The target is a DUF4890 domain-containing protein from Flavobacterium sp., possibly a single domain of it. Its site is a helical surface of hydrophobic and charged side chains, and the binder is a nanobody. Every structure and change in binding described here is a computational prediction, not an observation.

Target sequence: MKNSTLFIMVFLATVSTGFAQKATSDQQALALTEKMQTQIKFNDDTKAKVYAINLDFIVKTQQLRDSDAGKAQKFKSLKSYDDKRATELKKVLTPSEYKLFETFREENREEMKQRYKDRKNE

Starting nanobody: QVQLVESGGGLVQAGGSLRLSCAASGFTSSIHVAWWYRQAPGKEREWVAAILWRLDTAWYADSVKGRFTISRDNAKNTVYLQMNSLKPEDTAVYYCNVKALTPGGSLESYWGQGTQVTVSA

Co-folded model of the target and the binder:
């Protein structure tokens, strides 16, 4: 199994099923944005813009999860949404903030892979 | 078809108050986020405040914290900006911006035409 494929599946499950099953898209977007603010240290001007970008991403991924699209199409669409999110964040983050975002994005992907492995052994 | 109309601007002396309104009409979808921005002559537009519609959580630019309050009335699809202790530096055209979920499932951004606020010394 490709690492990118497993990572995307774990990311969707984490957003959709763990914390998120009891939370609205708005609550999930706020939680993600606050985590990012802690990691990246952007100000409240930037926070409001990042929130809107994250909300758009979360709404789209939830619609995708709930759609009847095939597995391959869901992976392709999720990658597209994630790429668009990164593009939009680049427009609102400073170069140094965006570099931090990319660093934490990779670390979060590795963390999600480990959590997925741990969850499977339970 | 979807329109945002700001109102409540005008001329006021420093220390005074104004309440801006931004009414959304022609909307059949739900609002998710609303913002106020302002633009003074010869300057770039700057963010003033944001409200997370369903969570009723607000954030403010440092220059207006403690003086301005953003709020919304969900039944009227209207966002407000209460501006107290106004200063000449607050003089600008104020714009509302709304992000809302369309029937087609996209979050789309809408802007009003703006309302002038002038604060005299």
């Amino acid at each position: 199994m490709k690492n990118s494929t497993l990572f995307i599946m774990v990311f969707l499950a984490t957003v959709s099923t763990g914390f998120a099953q009891k939370a609205t898209s708005d609550q999930q977007a706020l939680a993600l944005t606050e985590k990012m603010q802690t990691q990246i240290k952007f100000n409240d001007d930037t926070k409001a813009k990042v929130y809107a970008i994250n909300l758009d991403f979360i709404v789209k991924t939830q619609q995708l999860r709930d759609s009847d699209a095939g597995k391959a199409q869901k992976f392709k669409s999720l990658k597209s949404y994630d790429d668009k999110r990164a593009t939009e964040l680049k427009k609102v983050l400073t170069p140094s903030e965006y570099k931090l975002f990319e660093t934490f994005r990779e670390e979060n992907r590795e963390e999600m892979k480990q959590r997925y492995k741990d969850r499977k052994n339970e | 078809q979807v329109q945002l109309v700001e109102s409540g601007g005008g001329l006021v002396q420093a220390g005074g108050s104004l309440r801006l309104s931004c009414a959304a009409s022609g909307f059949t979808s739900s609002i998710h986020v609303a913002w106020w921005y302002r633009q003074a002559p010869g300057k770039e537009r700057e963010w003033v405040a944001a409200i997370l519609w369903r969570l009723d959580t607000a954030w403010y630019a440092d220059s207006v914290k403690g003086r301005f309050t953003i709020s919304r009335d969900n039944a009227k699809n209207t966002v407000y900006l209460q501006m107290n202790s106004l200063k000449p530096e607050d003089t600008a055209v104020y714009y509302c911006n709304v992000k809302a979920l369309t029937p087609g499932g996209s979050l789309e951004s809408y802007w009003g035409q703006g309302t002038q606020v002038t604060v005299s010394a």

Numbering runs sequentially along each chain, without an antibody scheme. At the start, CDR2 covers target Asp26, Leu30 and Tyr51, CDR1 meets target Tyr51, Ala52 and Leu55, and CDR3 reaches target Asp56 and Gln63. Each variant is made from and compared with the parent, the best design so far. Mutations are always in the binder.

The first variant changes Leu52 to Val in CDR2 and Leu107 to Gly in CDR3. Leu52 rests on target Leu30 and Tyr51, and Leu107 on target Leu55 and Asp56. The variant is inferior by the score. Val52 keeps only Tyr51, and Gly107 just grazes Asp56. Binder Lys99 gains a salt bridge to target Asp56 and binder Leu101 meets target Val59, but the lost packing probably outweighs these gains.

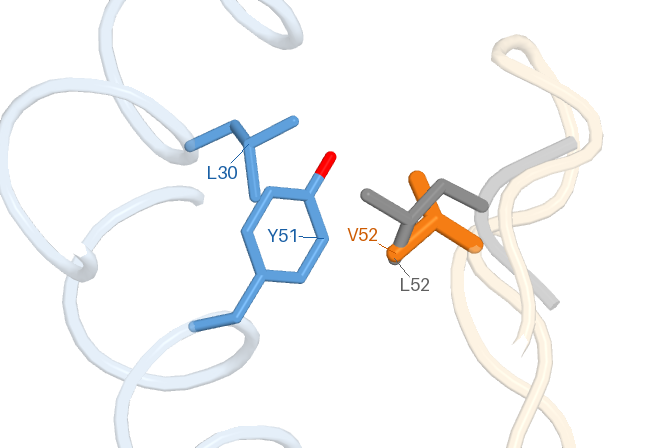
Leu52 to Val is shown with the old side chain in gray, the new one in orange, and target Leu30 and Tyr51 in blue. Only one of the repeated predictions is pictured each time, with dashes for its possible hydrogen bonds; only those that persist from model to model count as bonds in the text.

Next come Leu55 to Lys in CDR2 and Gly105 to Ala in CDR3. The leucine contacts target Asp26, Gln27 and Leu30, while the glycine backbone hydrogen-bonds to target Gln63. By the score, this pair is far inferior. No reliable binding pose emerges, perhaps because a charge is poorly tolerated beside Leu30.

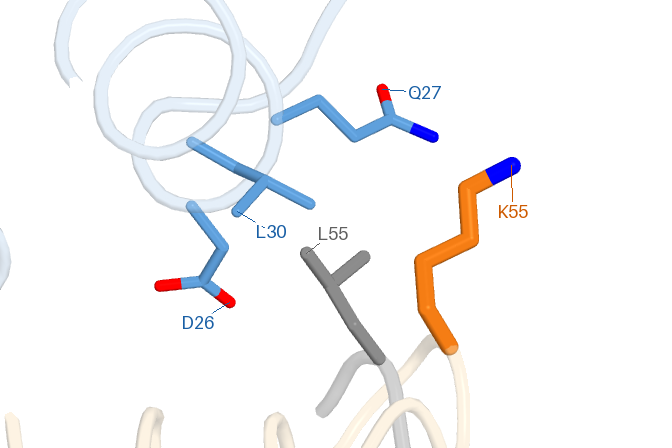
Leu55 to Lys is shown with target Asp26, Gln27 and Leu30.

Within CDR2, Leu52 to Tyr alters the contact with target Leu30 and Tyr51, and Arg54 to Ser replaces a residue salt-bridged to target Asp26. The result is far inferior by the score, and the binder cannot be placed with confidence. Tyrosine may be too bulky, and serine cannot form a salt bridge.

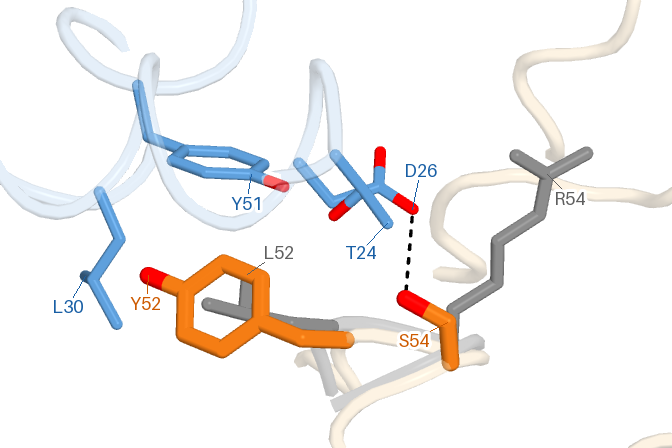
Leu52 to Tyr and Arg54 to Ser appear with target Asp26, Leu30 and Tyr51.

Leu55 to Phe, against target Asp26, Gln27 and Leu30, is paired with Leu107 to Ile, against target Leu55 and Asp56. The score rates this variant inferior. Phe55 loses Leu30, and Ile107 moves to target Val59. Binder His32 now touches Asp26, but binder Arg54 loses its salt bridge there. Both replacements are hydrophobic, which suggests that shape matters too.

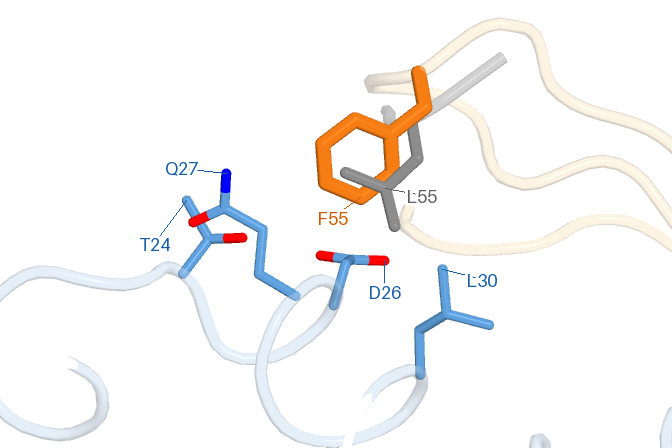
Leu55 to Phe appears with target Asp26, Gln27 and Leu30.

Trp35 to Phe changes a CDR1 residue lying on target Ala52, while Gly105 to Arg changes the one bonded to target Gln63. Variant and parent are about level by the score, and the parent is kept. Phe35 settles on target Ala48, and Arg105 finds no lasting partner. The Gln63 hydrogen bond thus seems dispensable, unless the two mutations offset each other.

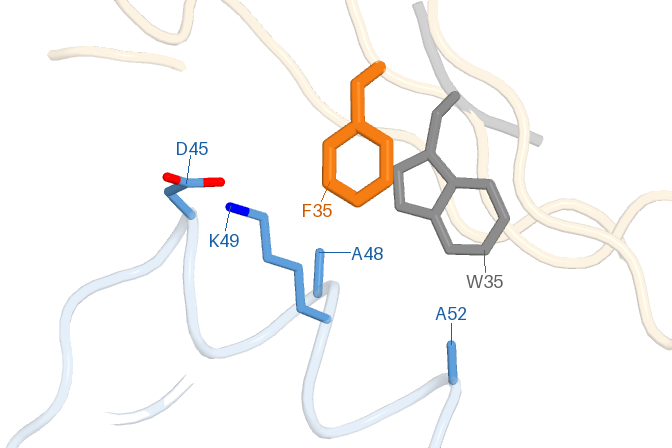
Trp35 to Phe is drawn with target Ala48, Lys49 and Ala52.

Leu52 to Tyr now comes with Arg54 to Ile, at the positions facing target Leu30 and Tyr51, and target Asp26, respectively. This variant is far inferior by the score and has no dependable pose. Serine and isoleucine at 54 give the same outcome, so the tyrosine, the missing arginine, or both may be responsible.

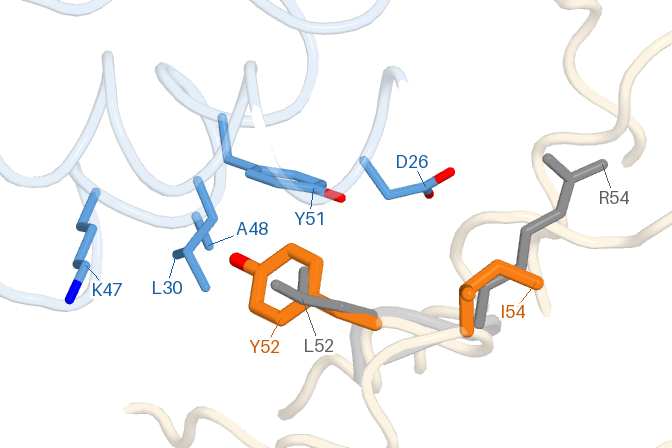
Leu52 to Tyr and Arg54 to Ile are drawn with target Asp26, Leu30 and Tyr51.

Val33 to Ile in CDR1 and Leu52 to Phe enlarge two residues that touch target Tyr51. The pair proves far inferior by the score. Its placement is uncertain even though binder Arg54 remains, and crowding around Tyr51 is a plausible cause.

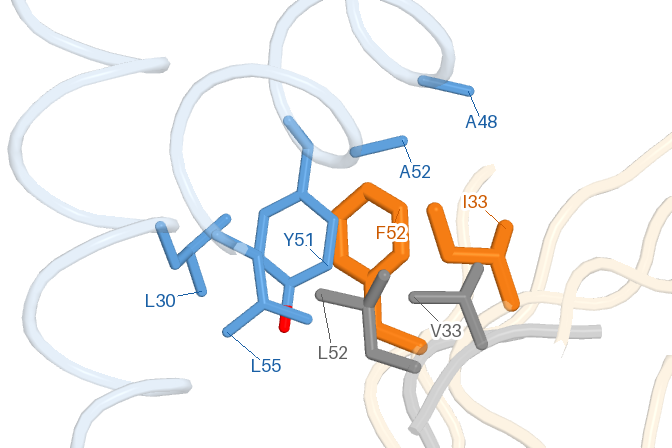
Leu52 to Phe and Val33 to Ile are shown with target Leu30, Tyr51 and Ala52.

Leu55 to Tyr and Trp59 to Ile alter two CDR2 contacts with target Leu30; the tryptophan also spans target Lys47, Ala48 and Tyr51. By the score, the variant is far inferior. No trustworthy pose shows why, but isoleucine probably cannot cover the surface that a broad indole ring does.

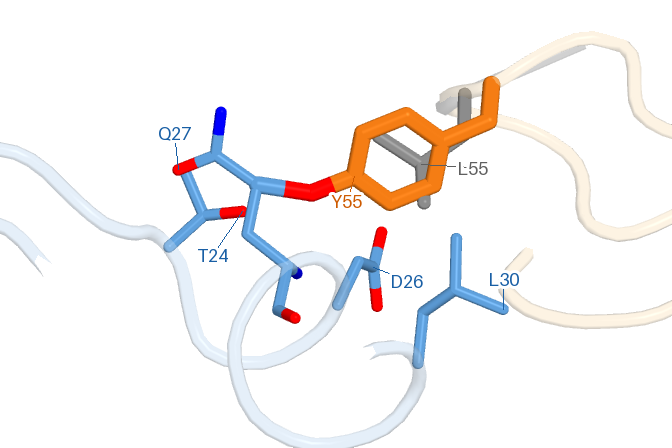
Leu55 to Tyr is shown with target Asp26, Gln27 and Leu30.

In CDR3, Lys99 to Arg changes a contact with target Ala52, and Gly105 to Trp changes the backbone partner of target Gln63. This variant is superior by the score and becomes the parent. Arg99 only brushes Ala52, whereas Trp105 lies against target Asp56, Lys60, Tyr81 and Lys84. An indole can pack on aromatic rings and the carbon chains of lysines, a likely source of benefit, although neither mutation is tested alone.

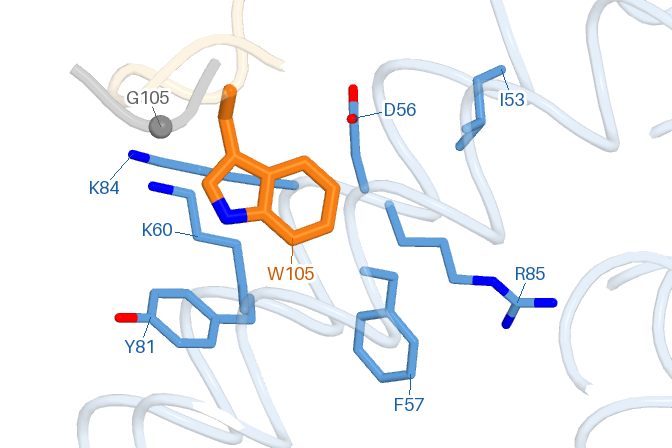
Gly105 to Trp is shown in superimposed binders with target Asp56, Lys60, Tyr81 and Lys84.

Val33 to Trp and Leu55 to Ile follow. In this parent, the valine touches target Tyr51 and Ala52, and the leucine touches target Asp26, Leu30 and Tyr51. The score marks the variant as far inferior, and its pose is unresolved. Tryptophan may overfill the valine's space, while isoleucine's branching may fit poorly at 55.

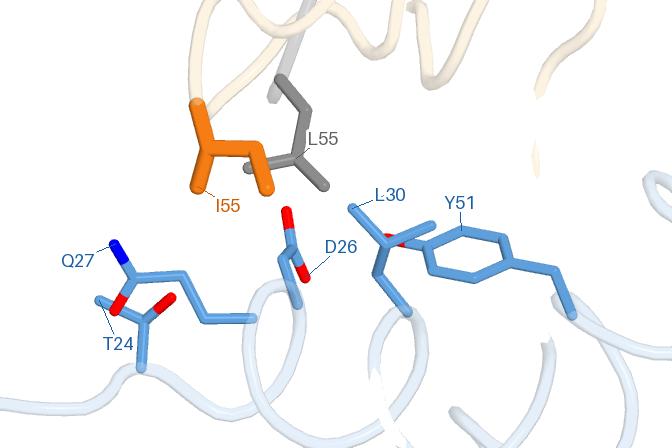
Leu55 to Ile appears with target Asp26, Leu30 and Tyr51.

Val33 to Phe, over target Tyr51 and Ala52, is combined with Gly104 to Tyr, at a CDR3 position with no consistent target contact. The outcome is far inferior by the score. The binder shifts, with Phe33 retaining only Tyr51 and Tyr104 skimming target Gln63. Binder His32 gains a hydrogen bond to target Asp26, and binder Trp47 and Leu55 pick up target Ala48 and Gln27. However, binder Arg54, Trp59 and Trp105 lose their packing on target Asp26, Leu30 and Lys60, respectively. Added bulk may be levering the interface out of position.

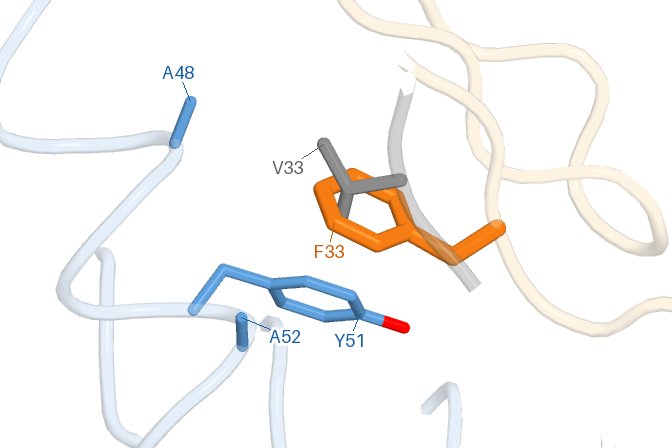
Val33 to Phe appears with target Ala48, Tyr51 and Ala52.

His32 to Phe changes a CDR1 residue resting on target Leu55, and Leu101 to Arg changes a CDR3 residue on target Asp56 and Val59. Superior by the score, this variant takes over as parent. Phe32 covers target Ala52, Leu55 and Asp56, and Arg101 forms a salt bridge with Asp56 while still touching Val59. Binder Trp105 loses target Tyr81. Broader ring packing and a complementary charge may both help, but their shares cannot be separated.

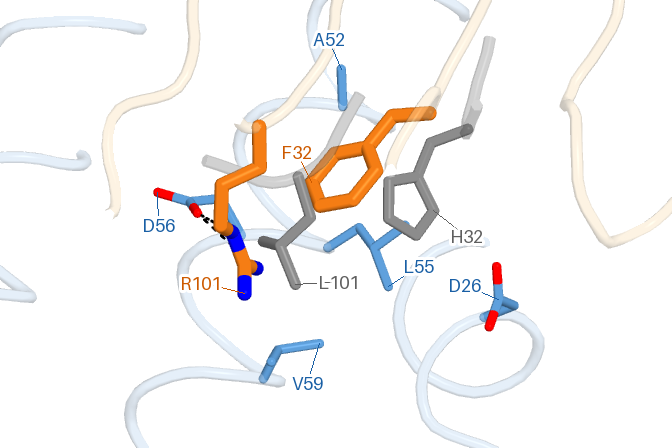
His32 to Phe and Leu101 to Arg are drawn with target Ala52, Leu55, Asp56 and Val59.

Leu55 to Tyr, facing target Asp26, Leu30 and Tyr51, is joined by Arg99 to Ile, facing target Ala52. The combination is far inferior by the score and yields no convincing pose. Both variants with Tyr55 behave this way, hinting that its ring and hydroxyl fit poorly, though each has a second mutation.

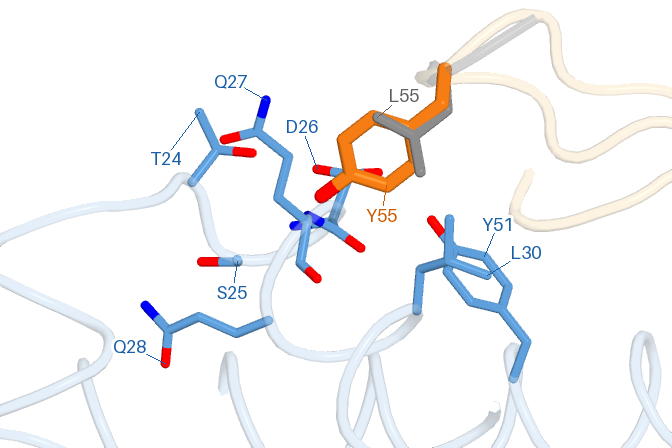
Leu55 to Tyr is overlaid on the parent's pose with target Asp26, Gln27, Leu30 and Tyr51.

Ala50 to Gly trims a CDR2 residue in light contact with target Ala48, while Leu52 to Tyr enlarges the one on target Leu30 and Tyr51. By the score, the result is far inferior, with no well-defined pose. If tyrosine crowds this patch, removing a nearby methyl group apparently does not make enough room.

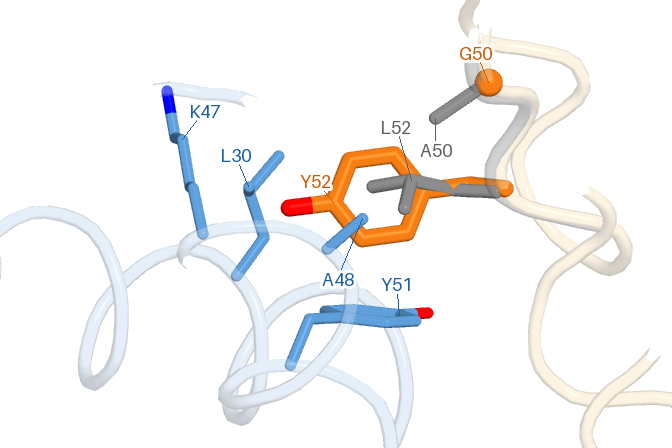
Leu52 to Tyr and Ala50 to Gly are overlaid on the parent's pose with target Leu30, Ala48 and Tyr51.

Phe32 to Leu replaces the ring on target Ala52, Leu55 and Asp56, and Arg101 to Lys replaces the side chain on target Asp56 and Val59. This variant is inferior by the score. Leu32 holds only target Leu55, Lys101 makes no persistent contact, and binder Leu107 loses target Ala52. Positive charge alone seems insufficient at 101, where arginine offers more reach and more hydrogen-bond donors.

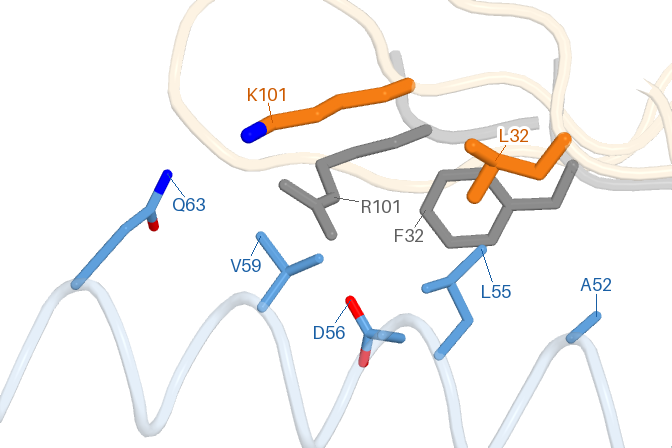
Phe32 to Leu and Arg101 to Lys are shown with target Ala52, Leu55, Asp56 and Val59.

Leu52 to Phe and Arg54 to Ser alter the packing on target Leu30 and Tyr51 and the salt bridge to target Asp26. The score finds them far inferior, and the binding geometry is uncertain. Phenylalanine lacks tyrosine's hydroxyl, so any trouble the two share at 52 probably comes from the ring.

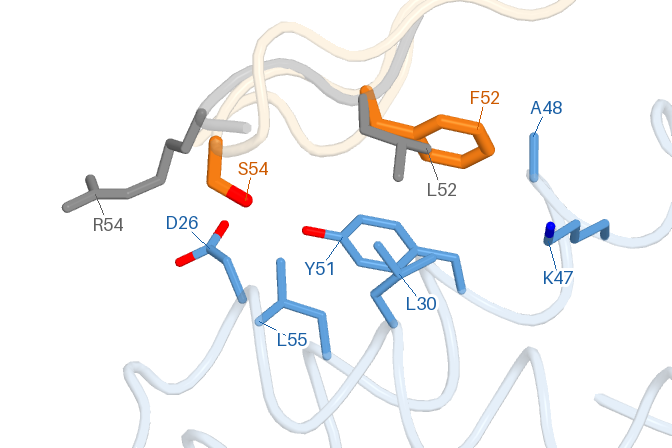
Leu52 to Phe and Arg54 to Ser are overlaid on the parent's pose with target Asp26, Leu30 and Tyr51.

Leu52 to Glu and Leu55 to Ile replace both leucines lying on target Leu30 and Tyr51. This pair is far inferior by the score. No reliable complex is predicted, possibly because burying a carboxylate on a hydrophobic patch near target Asp26 is costly.

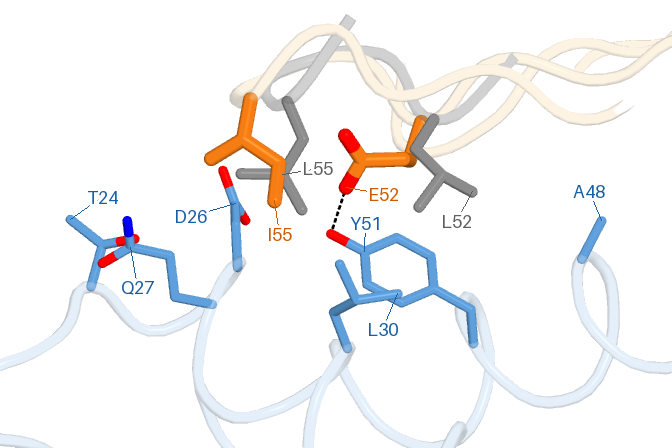
Leu55 to Ile and Leu52 to Glu appear with target Asp26, Leu30 and Tyr51.

In CDR1, Val33 to Trp adds bulk over target Tyr51 and Ala52, and Trp35 to Leu reduces it over target Ala48 and Lys49. The exchange is far inferior by the score and leaves the pose undetermined. Space freed at 35 seemingly cannot accommodate a large ring at 33.

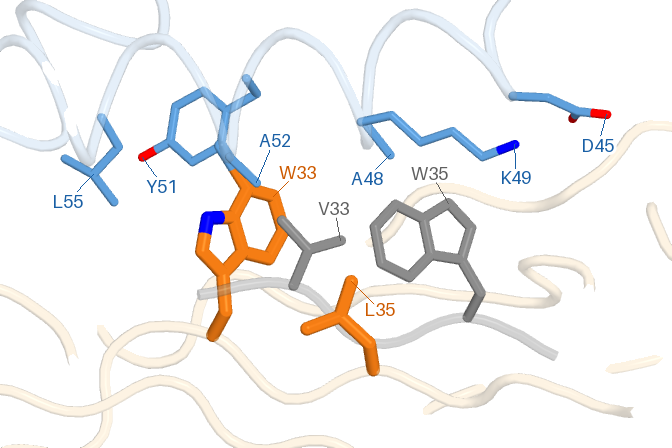
Val33 to Trp and Trp35 to Leu are drawn with target Ala48, Lys49, Tyr51 and Ala52.

The best design overall carries His32 to Phe, Lys99 to Arg, Leu101 to Arg and Gly105 to Trp. It is far superior to the start by the score, and its interface is predicted with confidence.

Final nanobody: QVQLVESGGGLVQAGGSLRLSCAASGFTSSIFVAWWYRQAPGKEREWVAAILWRLDTAWYADSVKGRFTISRDNAKNTVYLQMNSLKPEDTAVYYCNVRARTPGWSLESYWGQGTQVTVSA

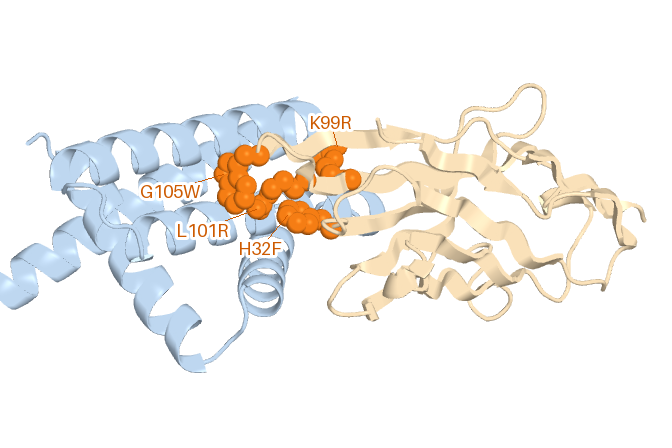
The whole final complex shows the target in pale blue, the binder in pale orange, and side chains that differ from the start as orange spheres.

Because mutations come in pairs, preferences at single positions remain inferences. The predictions favor a closely fitted hydrophobic core, with binder Val33, Leu52 and Leu55 around target Tyr51, and both leucines and Trp59 on target Leu30. Nearby, binder Trp35 covers target Ala48 and Lys49, though phenylalanine may serve. Framework Trp47 rests on target Asp44 and Asp45, and framework Tyr37 hydrogen-bonds to Asp45.

They also favor arginines at binder 54 and 101 to pair with target Asp26 and Asp56, an aromatic ring at 32 over target Ala52, Leu55 and Asp56, and tryptophan at 105, which finally lies on target Lys60 and Gln63. Binder Arg99 and Leu107 complete the packing on target Ala52. For predicted binding, the changes to avoid are extra bulk at 33, altered shape or charge at 52 and 55, loss of the arginines, and smaller side chains at 59 and 107.